# Substitutions in a minibinder against an HD/PDEase domain-containing protein

The starting design is an 85-residue minibinder that lays its first two helices against helices and loops of its target, an HD/PDEase domain-containing protein from Methanomicrobiales. Every structure and binding effect described here is computed, not measured.

Target sequence: MDMSSAAHQFFSIKSAADHASRAHKGQFRKDRRTPYIVHPARVAGYVSMFGGSHVAIVAAWLHDVYEDCTPEWLSLTDSFIAALPLPEDEQQDIAAIVDSLTKKNTILGKEARLSDSIGRILDAPPEATLVKICDRIDNFLDTACRDGRVRKRYLISTDEIIDRLSMRADLYGYDKAMQTLKEIRYASPKND

Starting design: MTAAERFAQLVLDFLRIANEVTRDALLEDADNGQDDEAELFVVRQWVHGQLFVLKHGGHDDEDLIAEVVSELSEFGSYFGYDISQ

The predicted pose of the binder on its target:
């Protein structure tokens, strides 16, 4: 990889981090203590540690903007992706990955929204699978302090992710990420 | 530079970006009156998550592991959190 290409990839990741930070400014996780941006930052770090490409890392930084930010930010993010100093096919892949990870509010029920998103992830560039696994790893670890019925539903939805994405994770070399998610899931057997 | 060394450097570069963004967000919250206990909770969860994933990522590069632990230790220490405890 030449130095110009590596510099563009690094710039694209740094720029995505800055963009996501601005989009999520003032937002908090459900614990009302953690700045929302911490979640995309953790997911991007996990994606990197599991061998994700710069495409996957950029997508990880942006993956909640379309779901959680104002309509102004959706338009700004479209423009941001199109302006990245990356090949057009990589820009298109980033957009497709983020779209597949964005749950549709027009679908009633949390289970149905997740199931729809997983179906779209299976048709998206393979990096969407890695980002989803890492997103669930982070959300699962983040909910370790929450007990009861919310946790039980979360375990069930994690089982759907594992069941539906494991084959694709194996096919594209994301097996370590999937194994990590499985270990987290099965480490909480009887106190569900 | 070998492929393994390039991968390690990319991991460290990305972690440093993520640490910077997280630190900046926590500092902004402190300026807005967020208490020290809430800050420490976020710092602990940040470090815990990254170390957990590092451990399970299947890396056998001892130098990479040590450098990631060092970066997280520096991040924690900035906020008064000792990851060795």
């Amino acid at each position: 990889m030449d130095m110009s290409s590596a510099a563009h990839q690094f710039f694209s990741i740094k720029s995505a981090a800055d963009h996501a930070s601005r989009a999520h400014k003032g937002q908090f996780r459900k614990d009302r203590r953690t700045p929302y941006i911490v979640h995309p930052a953790r997911v991007a770090g996990y994606v990197s540690m599991f061998g994700g490409s710069h495409v996957a890392i950029v997508a990880a930084w942006l993956h909640d903007v379309y779901e959680d930010c104002t309509p102004e930010w959706l338009s700004l993010t479209d423009s941001f992706i199109a302006a990245l100093p990356l090949p057009e096919d990589e820009q298109q892949d980033i957009a497709a990955i983020v779209d597949s990870l964005t749950k549709k509010n027009t679908i009633l029920g949390k289970e149905a929204r997740l199931s729809d998103s997983i179906g779209r992830i299976l048709d998206a560039p393979p990096e969407a699978t890695l980002v989803k696994i890492c997103d669930r790893i982070d959300n699962f670890l983040d909910t370790a302090c929450r007990d009861g019925r919310v946790r039980k539903r979360y375990l069930i939805s994690t089982d759907e992710i594992i069941d539906r994405l494991s084959m694709r994770a194996d096919l594209y070399g994301y097996d370590k990420a999937m194994q990590t998610l499985k270990e987290i899931r099965y480490a909480s057997p009887k106190n569900d | 530079m070998t492929a393994a060394e390039r991968f390690a450097q990319l991991v460290l570069d990305f972690l440093r970006i993520a640490n910077e963004v997280t630190r900046d967000a926590l500092l902004e919250d402190a300026d807005n009156g967020q208490d020290d206990e809430a800050e420490l909770f976020v710092v602990r969860q940040w470090v815990h998550g990254q170390l957990f994933v590092l451990k399970h990522g299947g890396h056998d590069d001892e130098d990479l592991i040590a450098e990631v632990v060092s970066e997280l230790s520096e991040f924690g220490s900035y906020f008064g959190y000792d990851i060795s405890q």

The binder's first helix covers target Phe10, Ile57, Trp61 and Pro35, and forms salt bridges with target Lys14 and Lys25. Its second helix runs from target Arg33 past Arg42, Tyr46 and Met49 to Thr180. All substitutions are in the binder, and each variant is made from, and compared with, the best design so far.

## p.Leu26Ala

What happens when Leu26, in the first helix, shrinks to alanine?

Predicted affinity decreases sharply. Leucine rests against Pro35 in a target loop, whereas alanine makes no steady contact. Binder Ala38 and Trp46 also lose target Arg33 and Val38, respectively, suggesting that leucine helps seat this end of the interface. Leu26 stays.

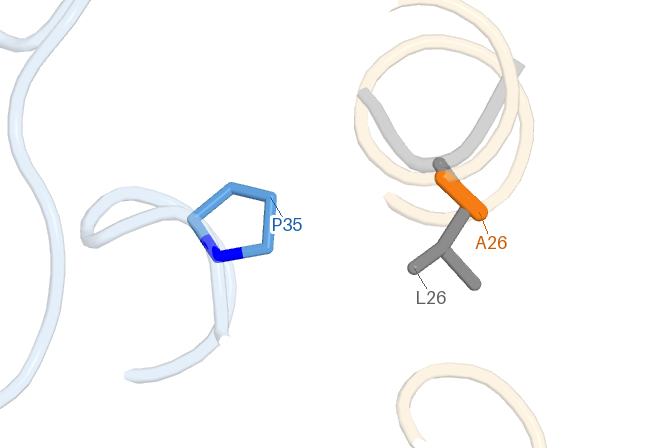
p.Leu26Ala beside target Pro35, with the old side chain gray, the new one orange and the target blue. Here and below, any dashes link polar atoms that lie close in one sampled model; the text counts only contacts that most of the models share.

## p.His59Met

Can methionine replace the loop residue His59?

The substitution is predicted to be harmless. Histidine hydrogen-bonds to the backbone of target Met49, while methionine only grazes that residue, so the bond probably contributes little. His59 is retained.

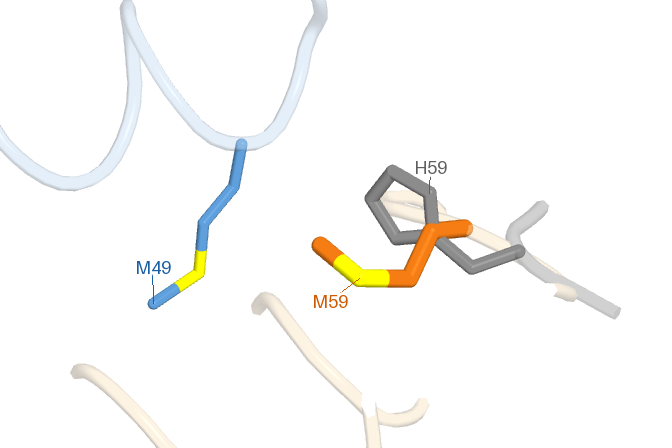
p.His59Met near target Met49.

## p.Leu10His

How does histidine fare in place of Leu10 in the first helix?

It is predicted to be helpful and is carried forward. Both side chains merely brush target Ser48, although binder Phe14 gains contact with target Phe10. The local contacts do not explain the gain.

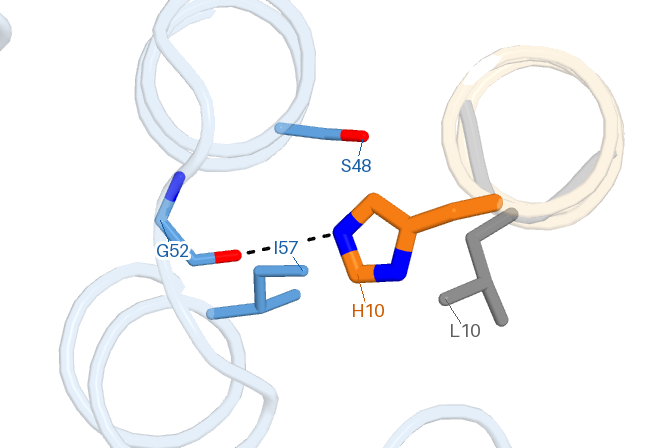
p.Leu10His with target Ser48, Gly52 and Ile57.

## p.Val53Leu

Does adding one carbon to Val53, in the second helix, matter?

Leucine is predicted to destabilize the complex greatly. Valine nestles against target Tyr46, Met49 and Phe50. Leucine loses Phe50, and binder Phe14, Ala18 and Gln50 shed contacts too. Its longer, differently branched shape may fit this hydrophobic patch poorly. Val53 remains.

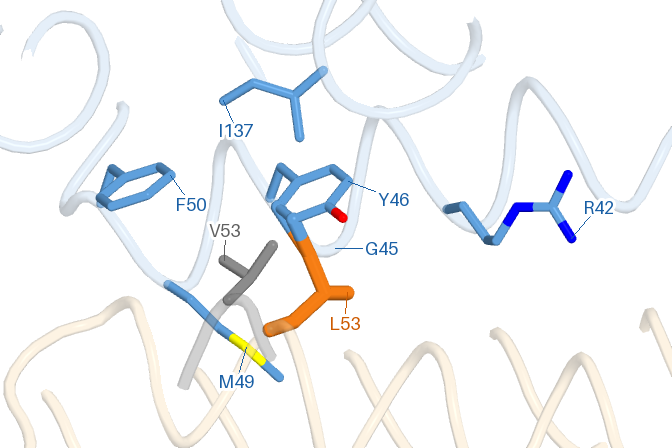
p.Val53Leu among target residues including Tyr46, Met49 and Phe50.

## p.Val42Tyr

What does tyrosine do at position 42 of the second helix?

It brings a large predicted loss and is dropped. Valine sits against target Thr34. Tyrosine keeps that contact, reaches target Arg33 and hydrogen-bonds to target Asp31. Arg33 meanwhile trades packing with binder Phe41 for a salt bridge with binder Asp35. Accommodating the ring beside this loop may cost more than the new contacts return.

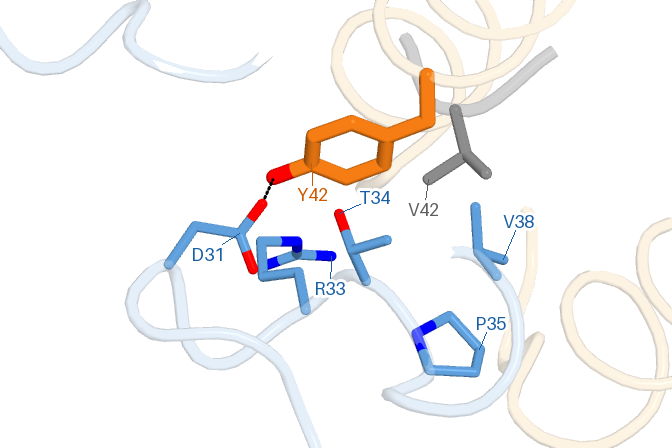
p.Val42Tyr beside target Asp31, Arg33 and Thr34.

## p.Gln45His

What if Gln45, a turn further along, becomes histidine?

Predicted affinity is essentially unchanged. Glutamine only skims target Leu141 and histidine finds no lasting partner, so little seems to be at stake. Gln45 is kept.

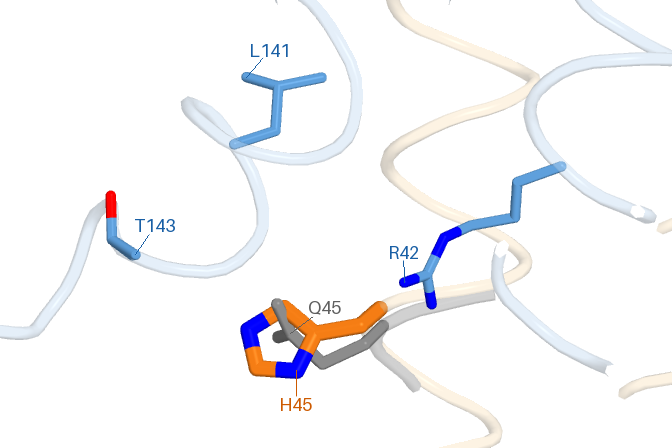
p.Gln45His with target Arg42, Leu141 and Thr143.

## p.Ala18Tyr, p.Phe52Tyr and p.Val53Ile

How does the complex respond to larger side chains on both helices?

The combination is predicted to be very harmful, and none of it is kept. In the first helix, Tyr18 retains target Trp61 but exchanges Ala41 for Ala44 and Gly45, hydrogen-bonding to the Ala44 backbone. In the second, Tyr52 swaps target Leu141 for Thr180, and Ile53 keeps valine's partners. Crowding at position 18 is plausible, but no substitution is isolated.

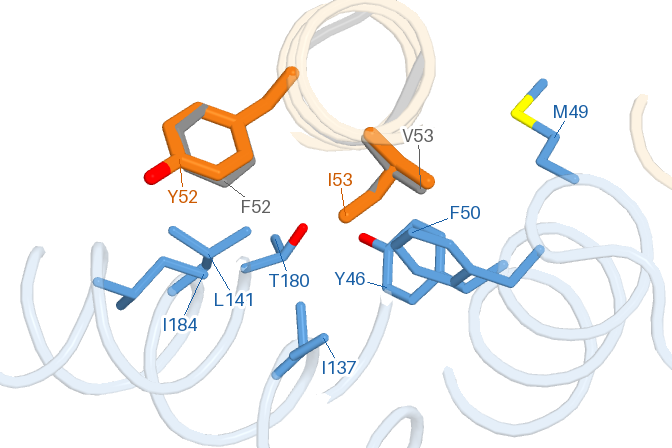
p.Val53Ile and p.Phe52Tyr with target Tyr46, Met49, Phe50, Leu141, Thr180 and Ile184.

## p.Phe14Asn

What follows when aromatic Phe14, in the first helix, becomes a small polar residue?

Predicted affinity increases, making this the best design so far. Asparagine keeps target Ile13, Ser48 and Ile57 but gives up Phe10, and binder Ala18 loses target Trp61. Lost contacts do not explain a gain, though the smaller side chain may let the helix settle more comfortably.

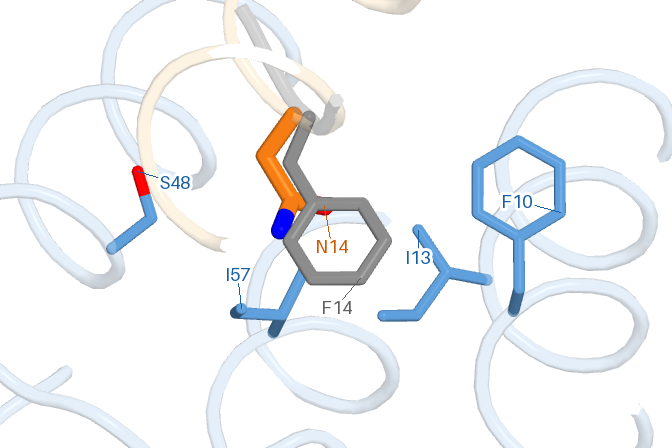
p.Phe14Asn among target Phe10, Ile13, Ser48 and Ile57.

## p.Gly57Ser

What does serine do in place of Gly57, at the end of the second helix?

It is predicted to be neutral. Glycine hardly reaches target Phe50, Lys176 and Thr180, while serine lies against Met49 and Phe50. The added packing apparently offers little net benefit, and Gly57 stays.

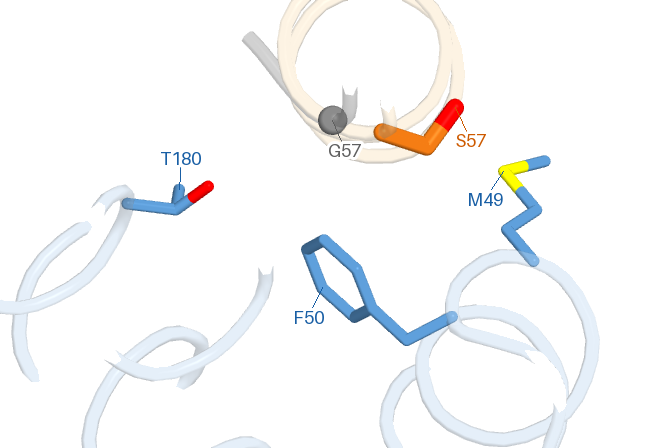
p.Gly57Ser near target Met49, Phe50 and Thr180.

## p.His56Tyr

How does tyrosine compare with the neighboring His56?

Predicted affinity is about the same. The backbone hydrogen bond to target Thr180 survives, while the hydrogen bond to target Glu183 gives way to packing, perhaps an even trade. His56 remains.

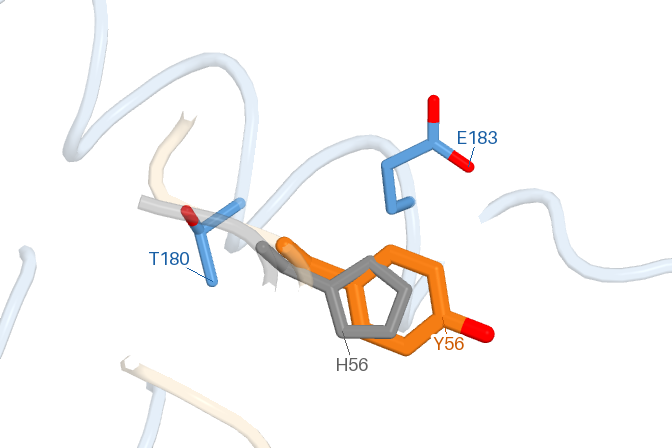
p.His56Tyr with target Thr180 and Glu183.

## p.His10Leu, p.Trp46Tyr and p.Gly49Arg

What results from restoring Leu10 while changing the middle of the second helix?

Together these substitutions are predicted to stabilize the complex, and all are carried forward. Where Gly49 scarcely met the target, Arg49 extends along target Arg42, Tyr46 and Leu141, hydrogen-bonds to the backbones of Asp138 and Leu141, and forms salt bridges with Asp138 and Asp142. These acids may offset the like charge of Arg42.

Binder Tyr46 keeps target Arg42 but loses tryptophan's contacts with Val38 and Ala41. Leu10 meets target Ser53 and Ile57, giving up the contact with Ser48 and the bond to the Gly52 backbone that histidine makes by this stage. No single substitution can take the credit.

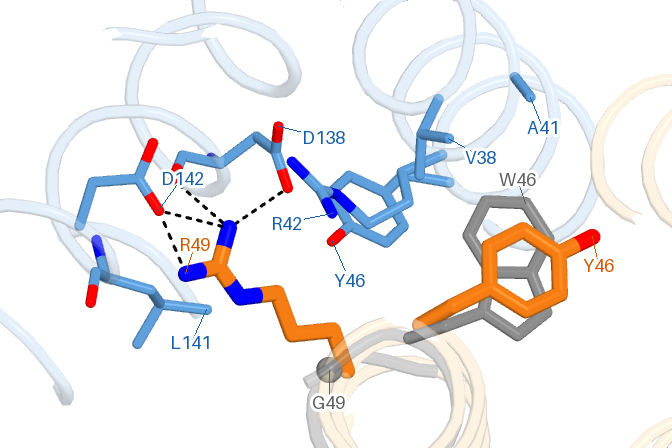
p.Gly49Arg and p.Trp46Tyr with target residues including Arg42, Asp138, Leu141 and Asp142.

## p.Gly57Ser in the new background

Does serine at position 57 behave differently now?

Predicted affinity again holds steady. Serine replaces glycine's glancing contacts with packing against target Met49 and Phe50, while binder Gln45 loses a hydrogen bond to target Arg42. Gly57 is retained.

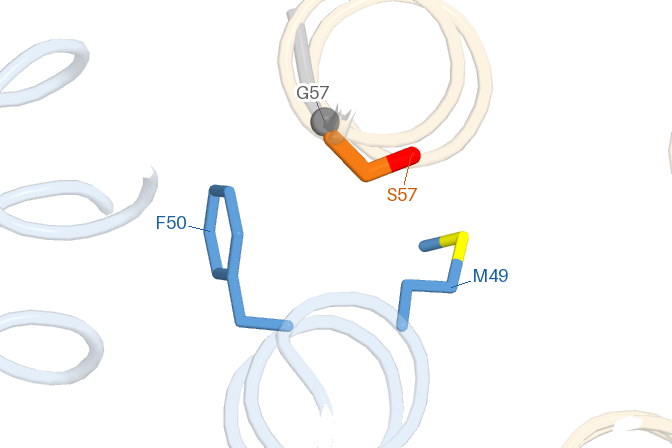
p.Gly57Ser beside target Met49 and Phe50.

## p.Asp13Gly, p.Gly58Gln and p.His59Met

What if glycine enters the first helix alongside two loop substitutions?

There is no appreciable predicted gain or loss. Gly13 largely releases target Phe10, Gln58 settles against target Lys176, and Met59 touches target Met49 without histidine's hydrogen bond. Binder Glu20 also loses its salt bridge to target Lys14. The effects may be small or may cancel, and the variant is set aside.

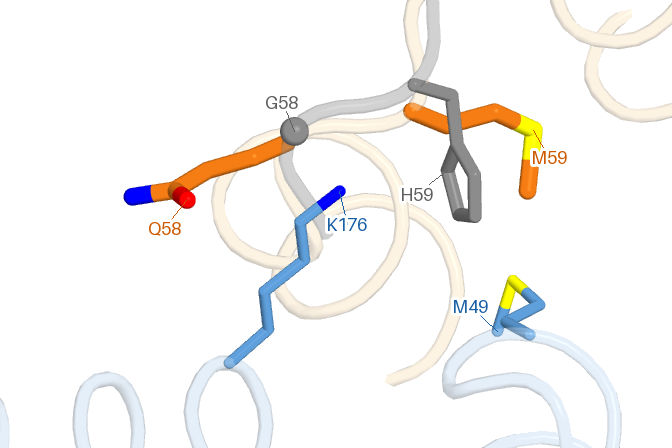
p.His59Met and p.Gly58Gln near target Met49 and Lys176.

## p.Phe41Ala

How much does the ring of Phe41, in the second helix, contribute?

Removing it is predicted to be harmless. Alanine loses most of the contact with target Arg33, but binder Val42 shifts onto that residue from target Pro35 and Val38, possibly compensating. Phe41 stays.

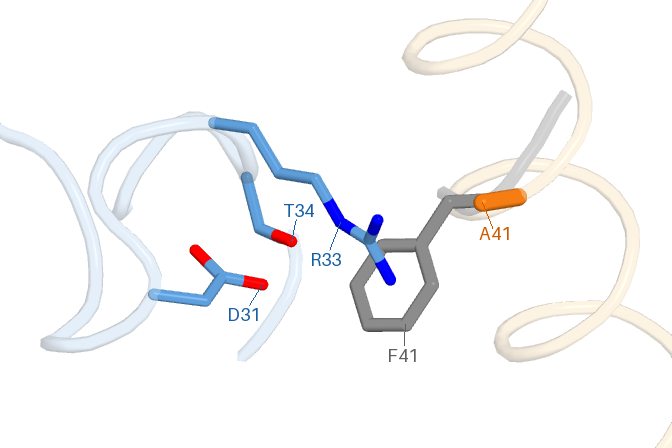
p.Phe41Ala with target Asp31, Arg33 and Thr34.

## p.Gln50Met

What does hydrophobic methionine do in place of Gln50 in the second helix?

Predicted affinity hardly moves. Glutamine contacts target Met49, and methionine adds Arg42, Gly45 and Tyr46. Binder Phe7 loses target Met49, which may offset the wider coverage. Gln50 is kept.

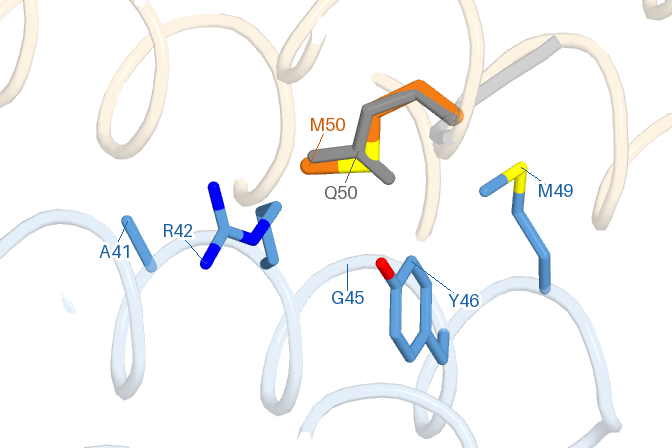
p.Gln50Met among target Arg42, Gly45, Tyr46 and Met49.

## p.Ala38Asp, p.Arg49Ala and p.Phe52Leu

What happens when the second helix gains an acid and has two large side chains trimmed?

The set is predicted to be neutral and is not adopted. Asp38 adds a salt bridge to the existing contact with target Arg33. Ala49 keeps only target Tyr46, and Leu52 loses target Thr180 and most contact with Ile184. Either the new bridge compensates, or binder Arg49 and Phe52 matter less than their contacts suggest.

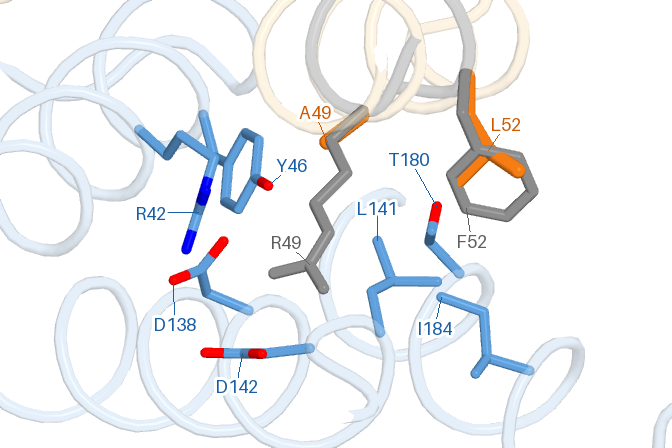
p.Arg49Ala and p.Phe52Leu with target Tyr46, Asp138, Asp142, Thr180 and Ile184.

## p.Arg6Asp

Does reversing the charge of Arg6, early in the first helix, make a difference?

Predicted affinity stays level. Both side chains lean on target Met1 and neither forms a salt bridge with the target, so charge seems unimportant here. Arg6 remains.

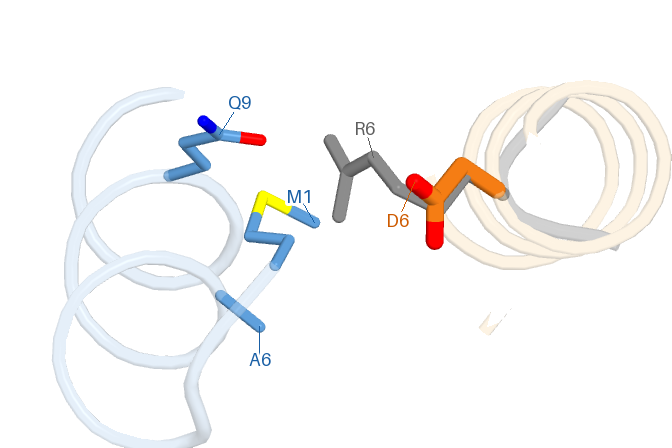
p.Arg6Asp near target Met1, Ala6 and Gln9.

## What this target wants from a binder

The best design overall differs from the start by p.Phe14Asn, p.Trp46Tyr and p.Gly49Arg, and its predicted affinity is much higher.

Final design: MTAAERFAQLVLDNLRIANEVTRDALLEDADNGQDDEAELFVVRQYVHRQLFVLKHGGHDDEDLIAEVVSELSEFGSYFGYDISQ

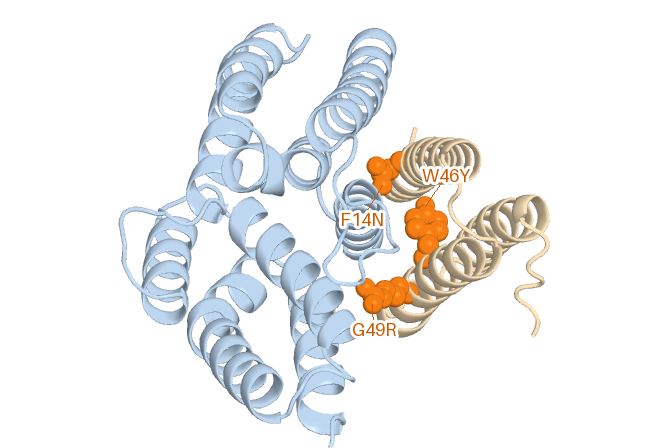
The final complex, with the target pale blue, the binder pale orange and side chains that differ from the start as orange spheres.

The predictions favor well-fitted hydrophobic side chains at two binder positions: leucine at 26, against target Pro35, and valine at 53, against target Tyr46, Met49 and Phe50. At binder position 14 they prefer asparagine to phenylalanine; in the final model it hydrogen-bonds to target Trp61 and the Ala44 backbone. They also favor binder Leu10, Tyr46 and Arg49 as a set, with the arginine facing target Asp138 and Asp142, although it is not shown to be essential.

The predictions disfavor alanine at binder position 26, leucine at 53, tyrosine for the compact Val42, and enlarging 18, 52 and 53 together. They tolerate the substitutions tried at 6, 41, 45, 50, 56, 57 and 59, and suggest that fit at the sensitive positions counts for more than added contacts.